The target was the ferrous iron transporter FeoA-like domain-containing protein from the Terrabacteria group.

Target sequence: MSHAMVVEGARCQSGSAGSSCQPMPLAFLRSGDAAKVVRVRGKGEVHHHLENLGFVEGAAVSVVSEQAGNFIVQVKGANVALDRSVASKIIVA

Starting binder sequence: PSDREIRRILRRMLRRARRKLRRKAGRSSRRRNEVEFWIRVGLMMVEEGEFEVVANIAAVILAVR

Computed backbone of the complex, before any changes:
Amino acid sequence: MSHAMVVEGARCQSGSAGSSCQPMPLAFLRSGDAAKVVRVRGKGEVHHHLENLGFVEGAAVSVVSEQAGNFIVQVKGANVALDRSVASKIIVA
Amino acid sequence: PSDREIRRILRRMLRRARRKLRRKAGRSSRRRNEVEFWIRVGLMMVEEGEFEVVANIAAVILAVR
């Protein structure tokens, strides 16, 4: 939405000096974006649940679809449905 | 700087980012509600100690025209 262009600029920067991907919540990604999990923020049951689903450091993730804060994300070859609040707990780069 | 001072700085940056994003959202209540959601997430990250993530995102927001 209106913040989408700003988030796009924050996700990754490319250039001749080198490129780096800024860590950001998975909820900031769009359909078709791919990244790697840096960590899952927070503690408790949700944190452990996400790790059990495969959201662990280094795991490749991709956003299959995003609509109105409802995410379908591929991780470890499986599609996982996440709402926007849960997706915000996964930090990716 | 101390964690307390870093949190104070980051909260200030998030307040400035909120004002900018609300201006860009205009009159759309849906866009404004989305801004509030993202700022709330950012504030939670500050309290959890995710300083680098917040600093980078807020700096990009504030730098964009």

Nothing was measured in the laboratory; all structures and effects on binding were computed predictions.

## Mutant 1: F37R

As a variant of the starting design, the first parent sequence, F37R was predicted to be a weaker binder. Phe37, on the binder's second helix, had rested against target Arg84, and the mutant could not be placed reliably on the target. An aromatic ring can lie along an arginine side chain, whereas a second arginine probably brought repulsion.

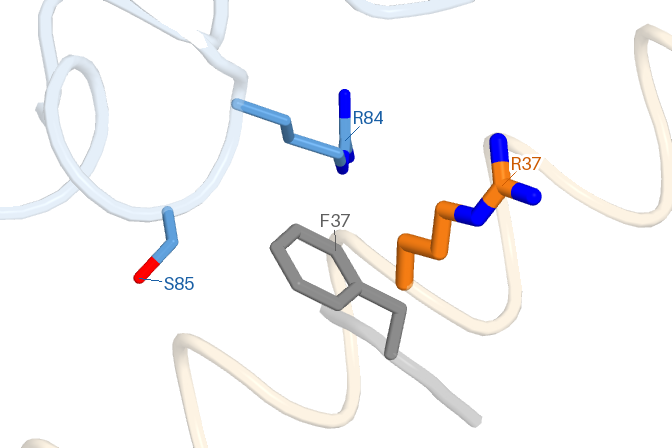
F37R beside target Arg84 and Ser85, with the old side chain in gray, the new one in orange and target residues in blue. Here and below, any dashes link polar atoms that lie close in one sampled model; the text follows the consensus of the predictions, so the two can differ.

## Mutant 2: M45Q

Due to M45Q, the modelled interaction was undermined. Binder Met45, further along helix 2, had lain against target Pro25 and Arg41; with glutamine, no dependable binding arrangement emerged. The two side chains have similar reach, which suggested that this spot needed methionine's nonpolar surface.

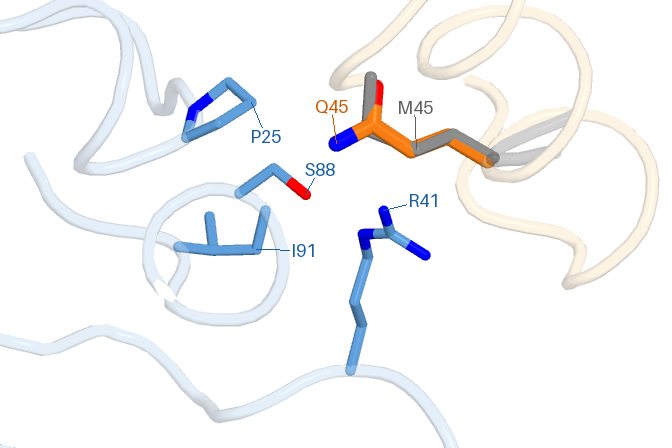
M45Q laid onto the parent's pose, with target Pro25, Arg41, Ser88 and Ile91.

## Mutant 3: E34D/V53S

Had E34D/V53S gone ahead, the parent sequence would have been the better binder, by prediction. Binder Glu34 had touched target His3 and formed a salt bridge with target Arg84, while Val53, on binder helix 3, had met target Pro23. The mutant's placement was uncertain. A shorter acid might have strained the bridge and serine might have given up nonpolar contact, but the two effects could not be separated.

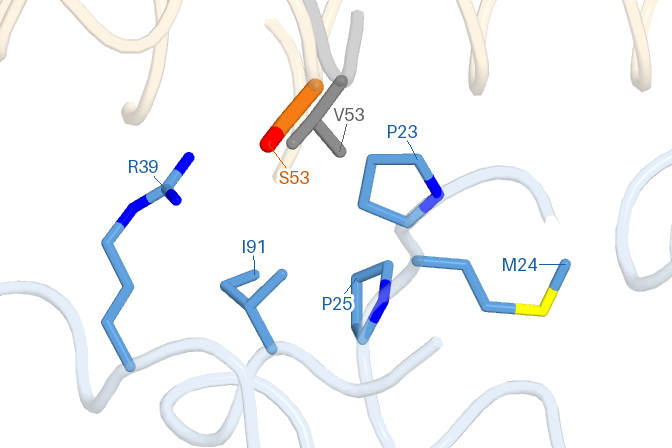
V53S overlaid on the parent's pose, near target Pro23, Met24 and Pro25.

## Mutant 4: R31S/W38R

As a variant of the parent sequence, R31S/W38R was a far stronger predicted binder, and it became the new parent. Binder position 31 made no lasting contact in either form. Binder Trp38 had covered target His3, Ala27 and Phe28; Arg38 kept the Phe28 contact and hydrogen-bonded to that residue's backbone, a plausible source of the gain. The binder also shifted, bringing its Val41 onto target Phe28 and taking its Met45 off target Pro25.

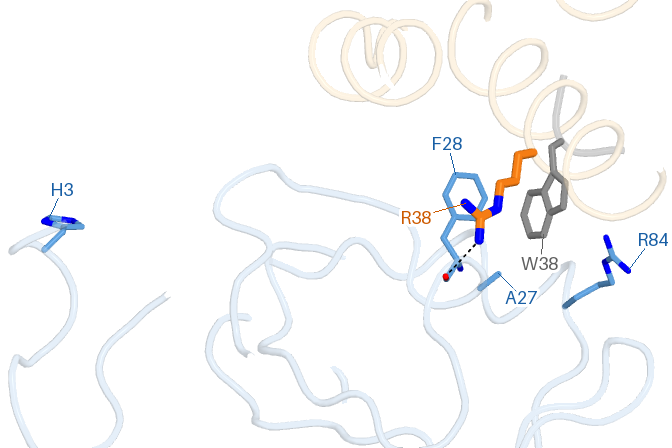
W38R among target His3, Ala27, Phe28 and Arg84.

## Mutant 5: R65Q

Due to R65Q, the computed interaction was greatly reinforced, and the mutation was carried forward. This was the binder's last residue, and neither arginine nor glutamine held a consistent contact with the target there. The contacts did not explain the gain.

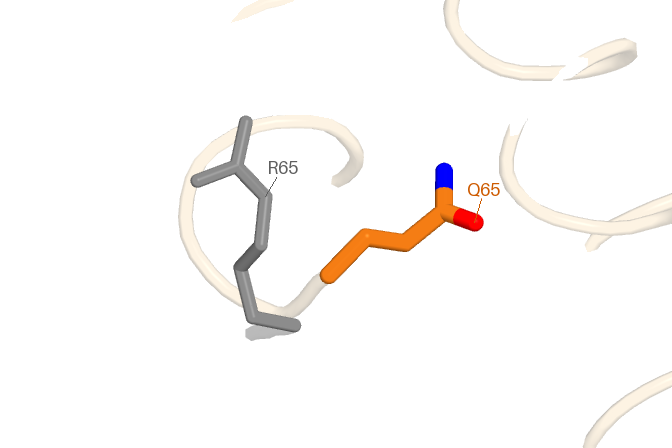
R65Q, with no target residue near enough to be drawn.

## Mutant 6: R38L/V41L

Adopting R38L/V41L would have left the parent sequence, now R31S/W38R/R65Q, much the better predicted binder. Leucine's side chain could not reproduce the hydrogen bond from binder Arg38 to the backbone of target Phe28. Binder Val41 had fitted against target Phe28 and Ser88, where extra bulk may have been awkward. The mutant found no convincing position, and either mutation could have been responsible.

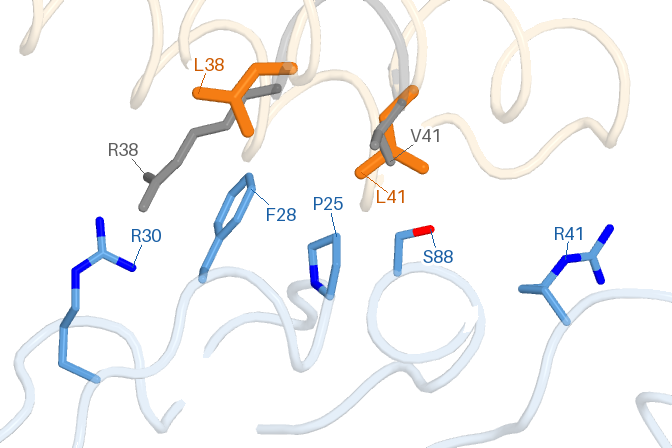
R38L/V41L with target Pro25, Phe28, Arg30 and Ser88.

## Mutant 7: S31R/N33R

The S31R/N33R variant was predicted to bind about as effectively as the parent sequence, which was retained. Neither of these positions on binder helix 2 engaged the target steadily, before or after. Restoring binder Arg31 at no apparent cost hinted that W38R had mattered more in mutant 4, although N33R kept this from being a clean test.

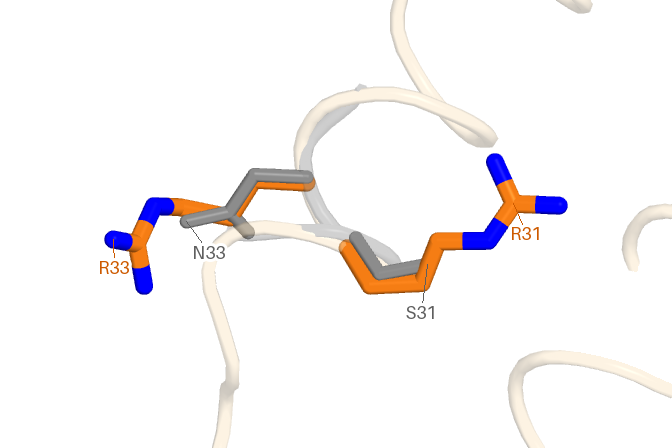
S31R/N33R, with no target residue within drawing distance.

## Mutant 8: E34L/V53I

With E34L/V53I, the predicted interaction was badly undermined. Binder Glu34 by now only grazed target Ala27, Arg30 and Arg84, and leucine made no stable contact. At binder position 53, isoleucine met target Ile91 where valine had met Pro23. Losing an acid near two target arginines may have hurt, as may the larger side chain at 53. Binder Arg38 was no longer near the like charge of target Arg30, but this did not rescue the mutant.

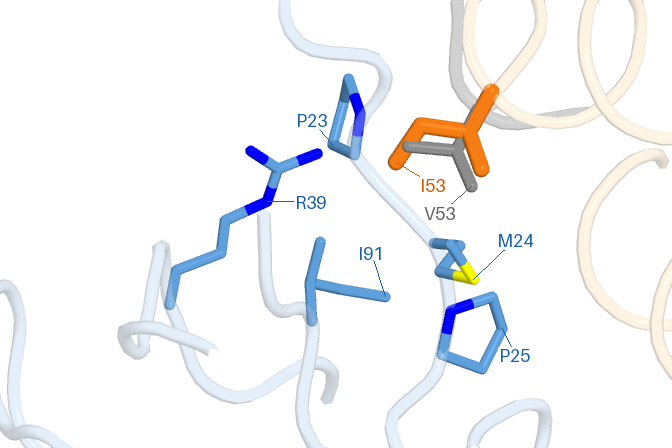
V53I with target Pro23, Pro25 and Ile91.

## Mutant 9: V60E

Had V60E been accepted, the parent sequence would have remained the better binder in the model. Val60, late in binder helix 3, had no persistent partner in this parent, and glutamate only brushed target Gln22. A close approach between binder Arg40 and target Arg84 also disappeared, which should have helped if anything. The contacts offered no clear reason for the loss.

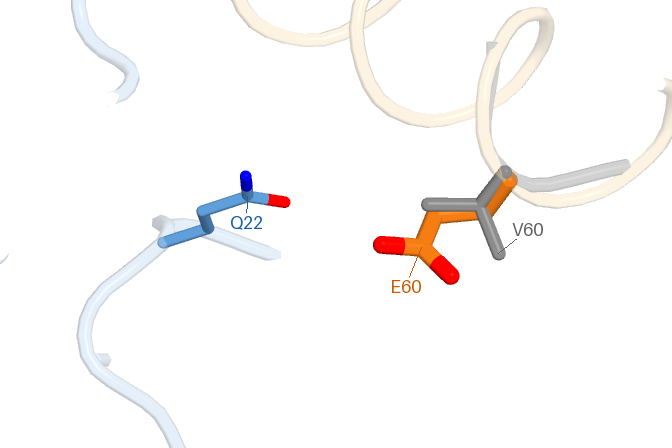
V60E near target Gln22, with the old binder laid onto the new pose.

## Mutant 10: E48M

As a variant of the parent sequence, E48M was a far weaker predicted binder. Glu48, toward the end of binder helix 2, had both leaned on target Arg41 and formed a salt bridge with it. Methionine offered length without charge, and the mutant yielded no trustworthy complex. This single mutation suggested that the charge pair was an important anchor.

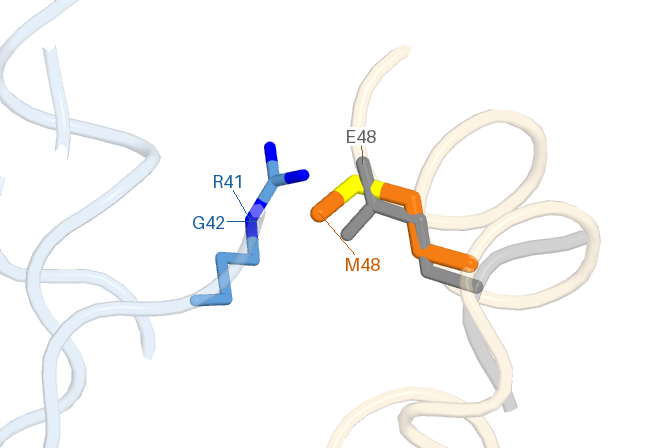
E48M placed on the parent's pose, beside target Arg41 and Gly42.

## Mutant 11: E34V/R38E

Due to E34V/R38E, the modelled interaction was severely undermined, with no well-defined binding position left. Unlike binder Arg38, glutamate could not donate a side-chain hydrogen bond to the backbone of target Phe28, and any attraction to nearby target Arg30 evidently did not compensate for the pair of changes. Binder Val34 also removed an acid near target Arg30 and Arg84, so the loss could not be assigned to one site.

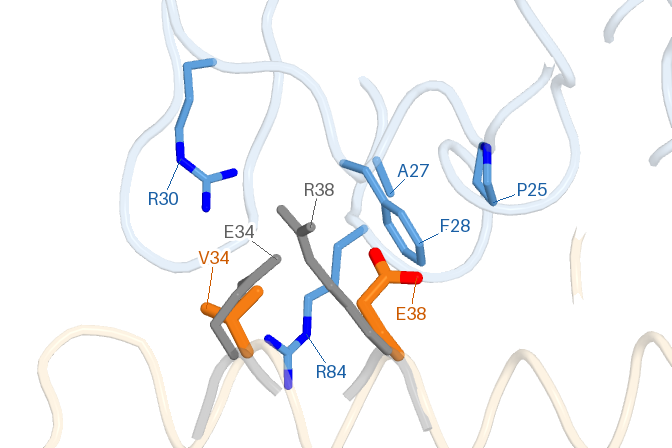
E34V/R38E overlaid on the parent's pose, with target Ala27, Phe28, Arg30 and Arg84.

## Mutant 12: E34K/V53I

Going ahead with E34K/V53I would have left the parent sequence the better predicted binder by a wide margin. Binder Lys34 found no regular partner, while Ile53 reached both Pro23 and Ile91 of the target. Elsewhere, binder Phe37 came off target Phe28, and binder Ile57 came off target Pro25. As in mutant 8, a lost acid coincided with a larger residue 53, leaving charge and fit both possible causes.

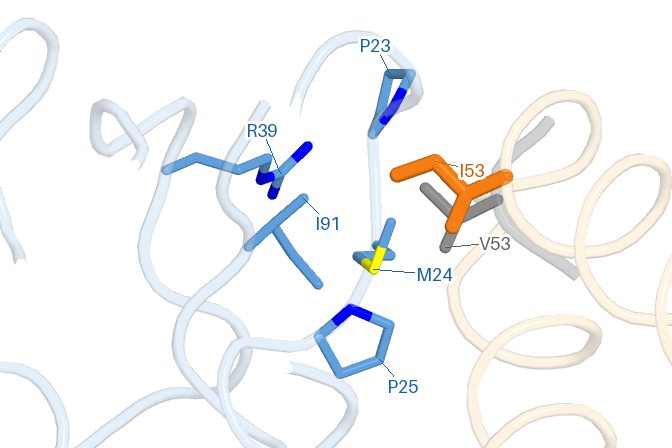
V53I among target Pro23, Met24, Pro25, Arg39 and Ile91.

## Mutant 13: G42L/V64A

As a variant of the parent sequence, G42L/V64A was predicted to be a stronger binder, and both mutations were carried forward. Gly42 on binder helix 2 had no side chain to offer, whereas leucine reached target Phe28. Binder position 64 made no steady contact in either form.

The binder resettled, with its Val41 and Met45 gaining target Pro25 and its Met45 also gaining target Ile91. In exchange, binder Phe37 left target Phe28 and binder Ile57 left target Pro25, while binder Arg38 moved away from target Arg30. Better nonpolar coverage through Leu42 was the likeliest explanation, though G42L was not tried alone.

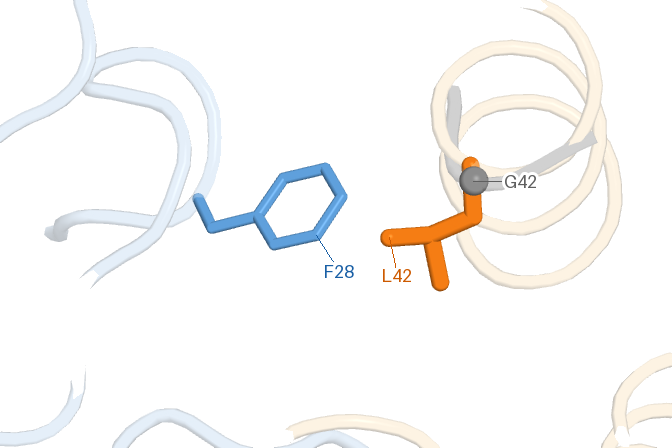
G42L beside target Phe28, with the old binder laid onto the new pose.

## Mutant 14: A25K/V41N

Through A25K/V41N, the new parent's predicted interaction was undermined. Position 25, on binder helix 1, had no lasting target contact either way. Binder Val41 had sat against target Pro25, Phe28 and Ser88; asparagine kept Phe28 and hydrogen-bonded to Ser88 but lost Pro25. Binder Met45 also lost target Ile91. The new hydrogen bond probably did not repay the cost of putting an amide in a largely nonpolar site.

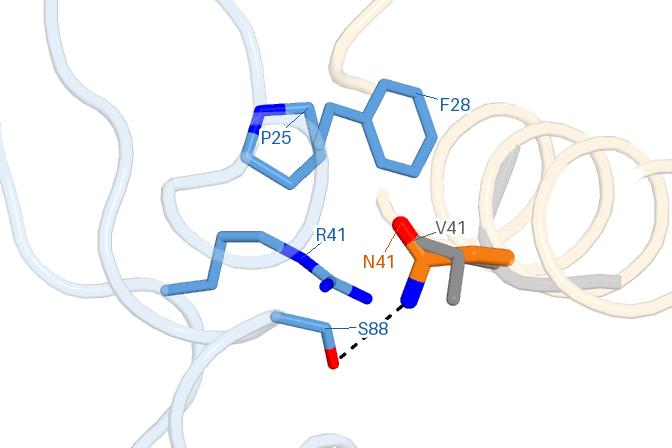
V41N with target Pro25, Phe28, Arg41 and Ser88.

## Mutant 15: N33R/R38K

Had N33R/R38K gone ahead, the parent sequence would have been roughly matched in predicted binding, so it stayed in place. Binder position 33 again formed no steady contact. Binder Lys38 still lay against target Phe28, but lacked arginine's backbone hydrogen bond and its contact with target Val6, and binder Met45 lost target Ile91. The hydrogen bond therefore seemed dispensable in this parent, with a long, positively charged side chain sufficing.

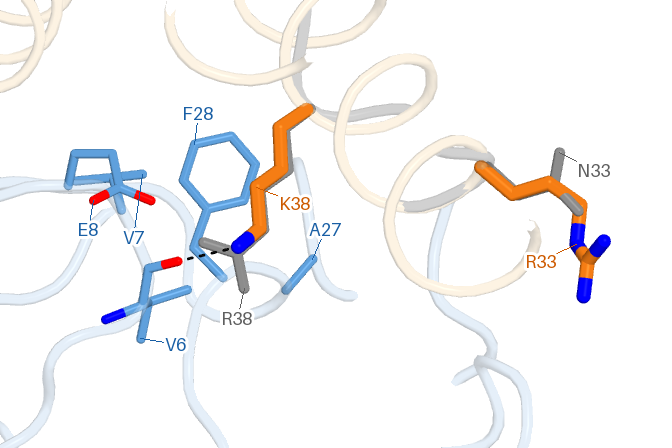
N33R/R38K with target Val6, Ala27 and Phe28.

## Mutant 16: F37D/V41L

The F37D/V41L variant was a much weaker binder in the predictions. Binder Phe37 had spanned target Ala27 and Arg84, and aspartate held neither, despite a charge opposite to the arginine's. Binder Leu41 kept valine's partners, though Met45 slipped off target Ile91. The contacts pointed to the missing ring, but V41L, also present in mutant 6, could not be cleared.

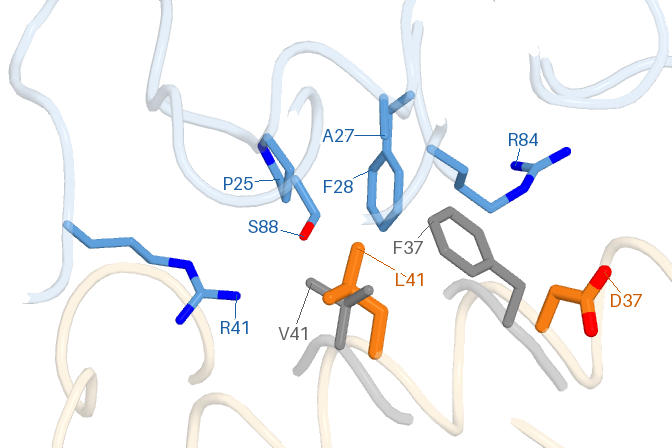
F37D/V41L with target Pro25, Ala27, Phe28, Arg84 and Ser88.

## Mutant 17: E34D/R38K

Under E34D/R38K, the computed interaction was essentially undisturbed, and the parent sequence was kept. Both mutations preserved charge. Binder Asp34 skimmed target Arg84 as glutamate had, binder Lys38 retained target Val6 and Phe28 without the backbone hydrogen bond, and binder Asn33 gained a hydrogen bond to target Arg84. This tolerance made V53S the likelier problem in mutant 3, although that parent had been different.

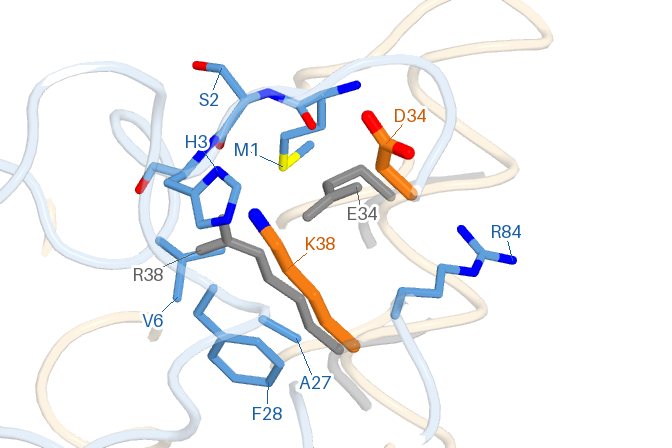
E34D/R38K with target Val6, Phe28 and Arg84.

## Mutant 18: F37Q/E50Q

Had F37Q/E50Q been adopted, the parent sequence would have been far the better predicted binder. Binder Gln37 stayed against target Arg84 but lost target Ala27. In the loop between binder helices 2 and 3, the salt bridge from Glu50 to target Arg39 became a hydrogen bond from neutral glutamine. The binder shifted, and its Met45 lost target Ile91. Each glutamine plausibly made a poorer version of the original contact, though their shares were unknown.

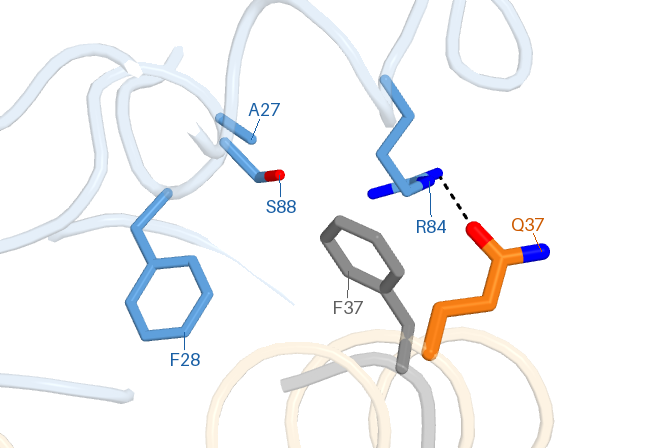
F37Q with target Ala27, Phe28, Arg84 and Ser88.

## Mutant 19: K24T/M45R

As a variant of the parent sequence, K24T/M45R was expected to bind far more weakly, and its position on the target was unresolved. Binder Lys24 had only just reached target Ala4, whereas binder Met45 had nestled among target Pro25, Arg41 and Ile91. M45R was the more probable cause, since it put a positive charge into a nonpolar site beside a target arginine. That reading agreed with the earlier loss from M45Q.

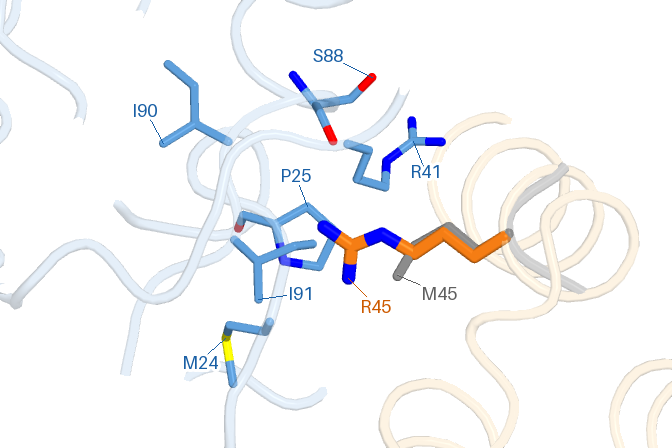
M45R laid onto the parent's pose, with target Pro25, Arg41, Ser88 and Ile91.

## The best design and what the predictions favored

The best design was mutant 13, which carried R31S/W38R/G42L/V64A/R65Q relative to the start. It was predicted to bind far better than the starting design, and its interface was modelled with confidence.

Final binder sequence: PSDREIRRILRRMLRRARRKLRRKAGRSSRSRNEVEFRIRVLLMMVEEGEFEVVANIAAVILAAQ

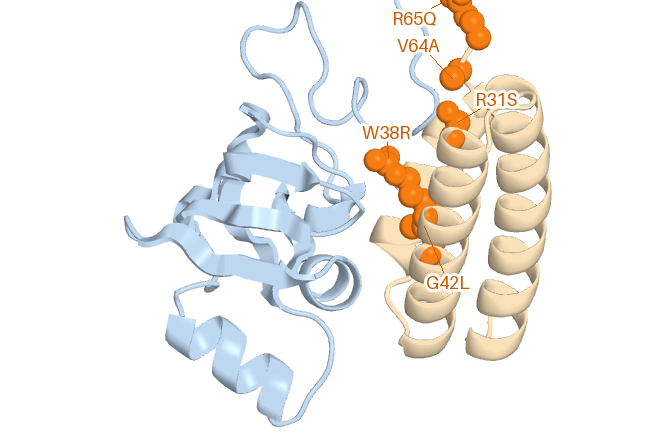
The whole final complex, with the target in pale blue, the binder in pale orange and the side chains that differ from the start as orange spheres.

The predictions favored a largely nonpolar face on binder helix 2: aromatic Phe37 against target Ala27 and Arg84, compact Val41 against target Pro25, Phe28 and Ser88, Leu42 against target Phe28, and flexible Met45 among target Pro25, Arg41 and Ile91. Binder position 38 suited a long, positive side chain lying on target Phe28, with arginine and lysine faring similarly. Nonpolar contacts from the other helices completed the surface, with binder Leu21 on target Met5, binder Val53 on target Pro23, binder Ile57 on target Gln22 and Met24, and binder Val60 on target Val7.

Around this face, the predictions favored acids opposite the target's arginines. Binder Glu48, paired with target Arg41, had the clearest support. The case for binder Glu50 opposite target Arg39, and for either acid at binder position 34 near target Arg84, rested on double mutants. Glutamine was strongly preferred to arginine at binder position 65, for no evident structural reason.

The clearest binder changes to avoid were arginine at 37, a polar side chain at 45, loss of the acid at 48 and glutamate at 60. Less certainly, because they came in pairs, the predictions also disfavored aspartate or glutamine at 37, leucine or glutamate at 38, and larger or polar replacements for the valines at 41 and 53.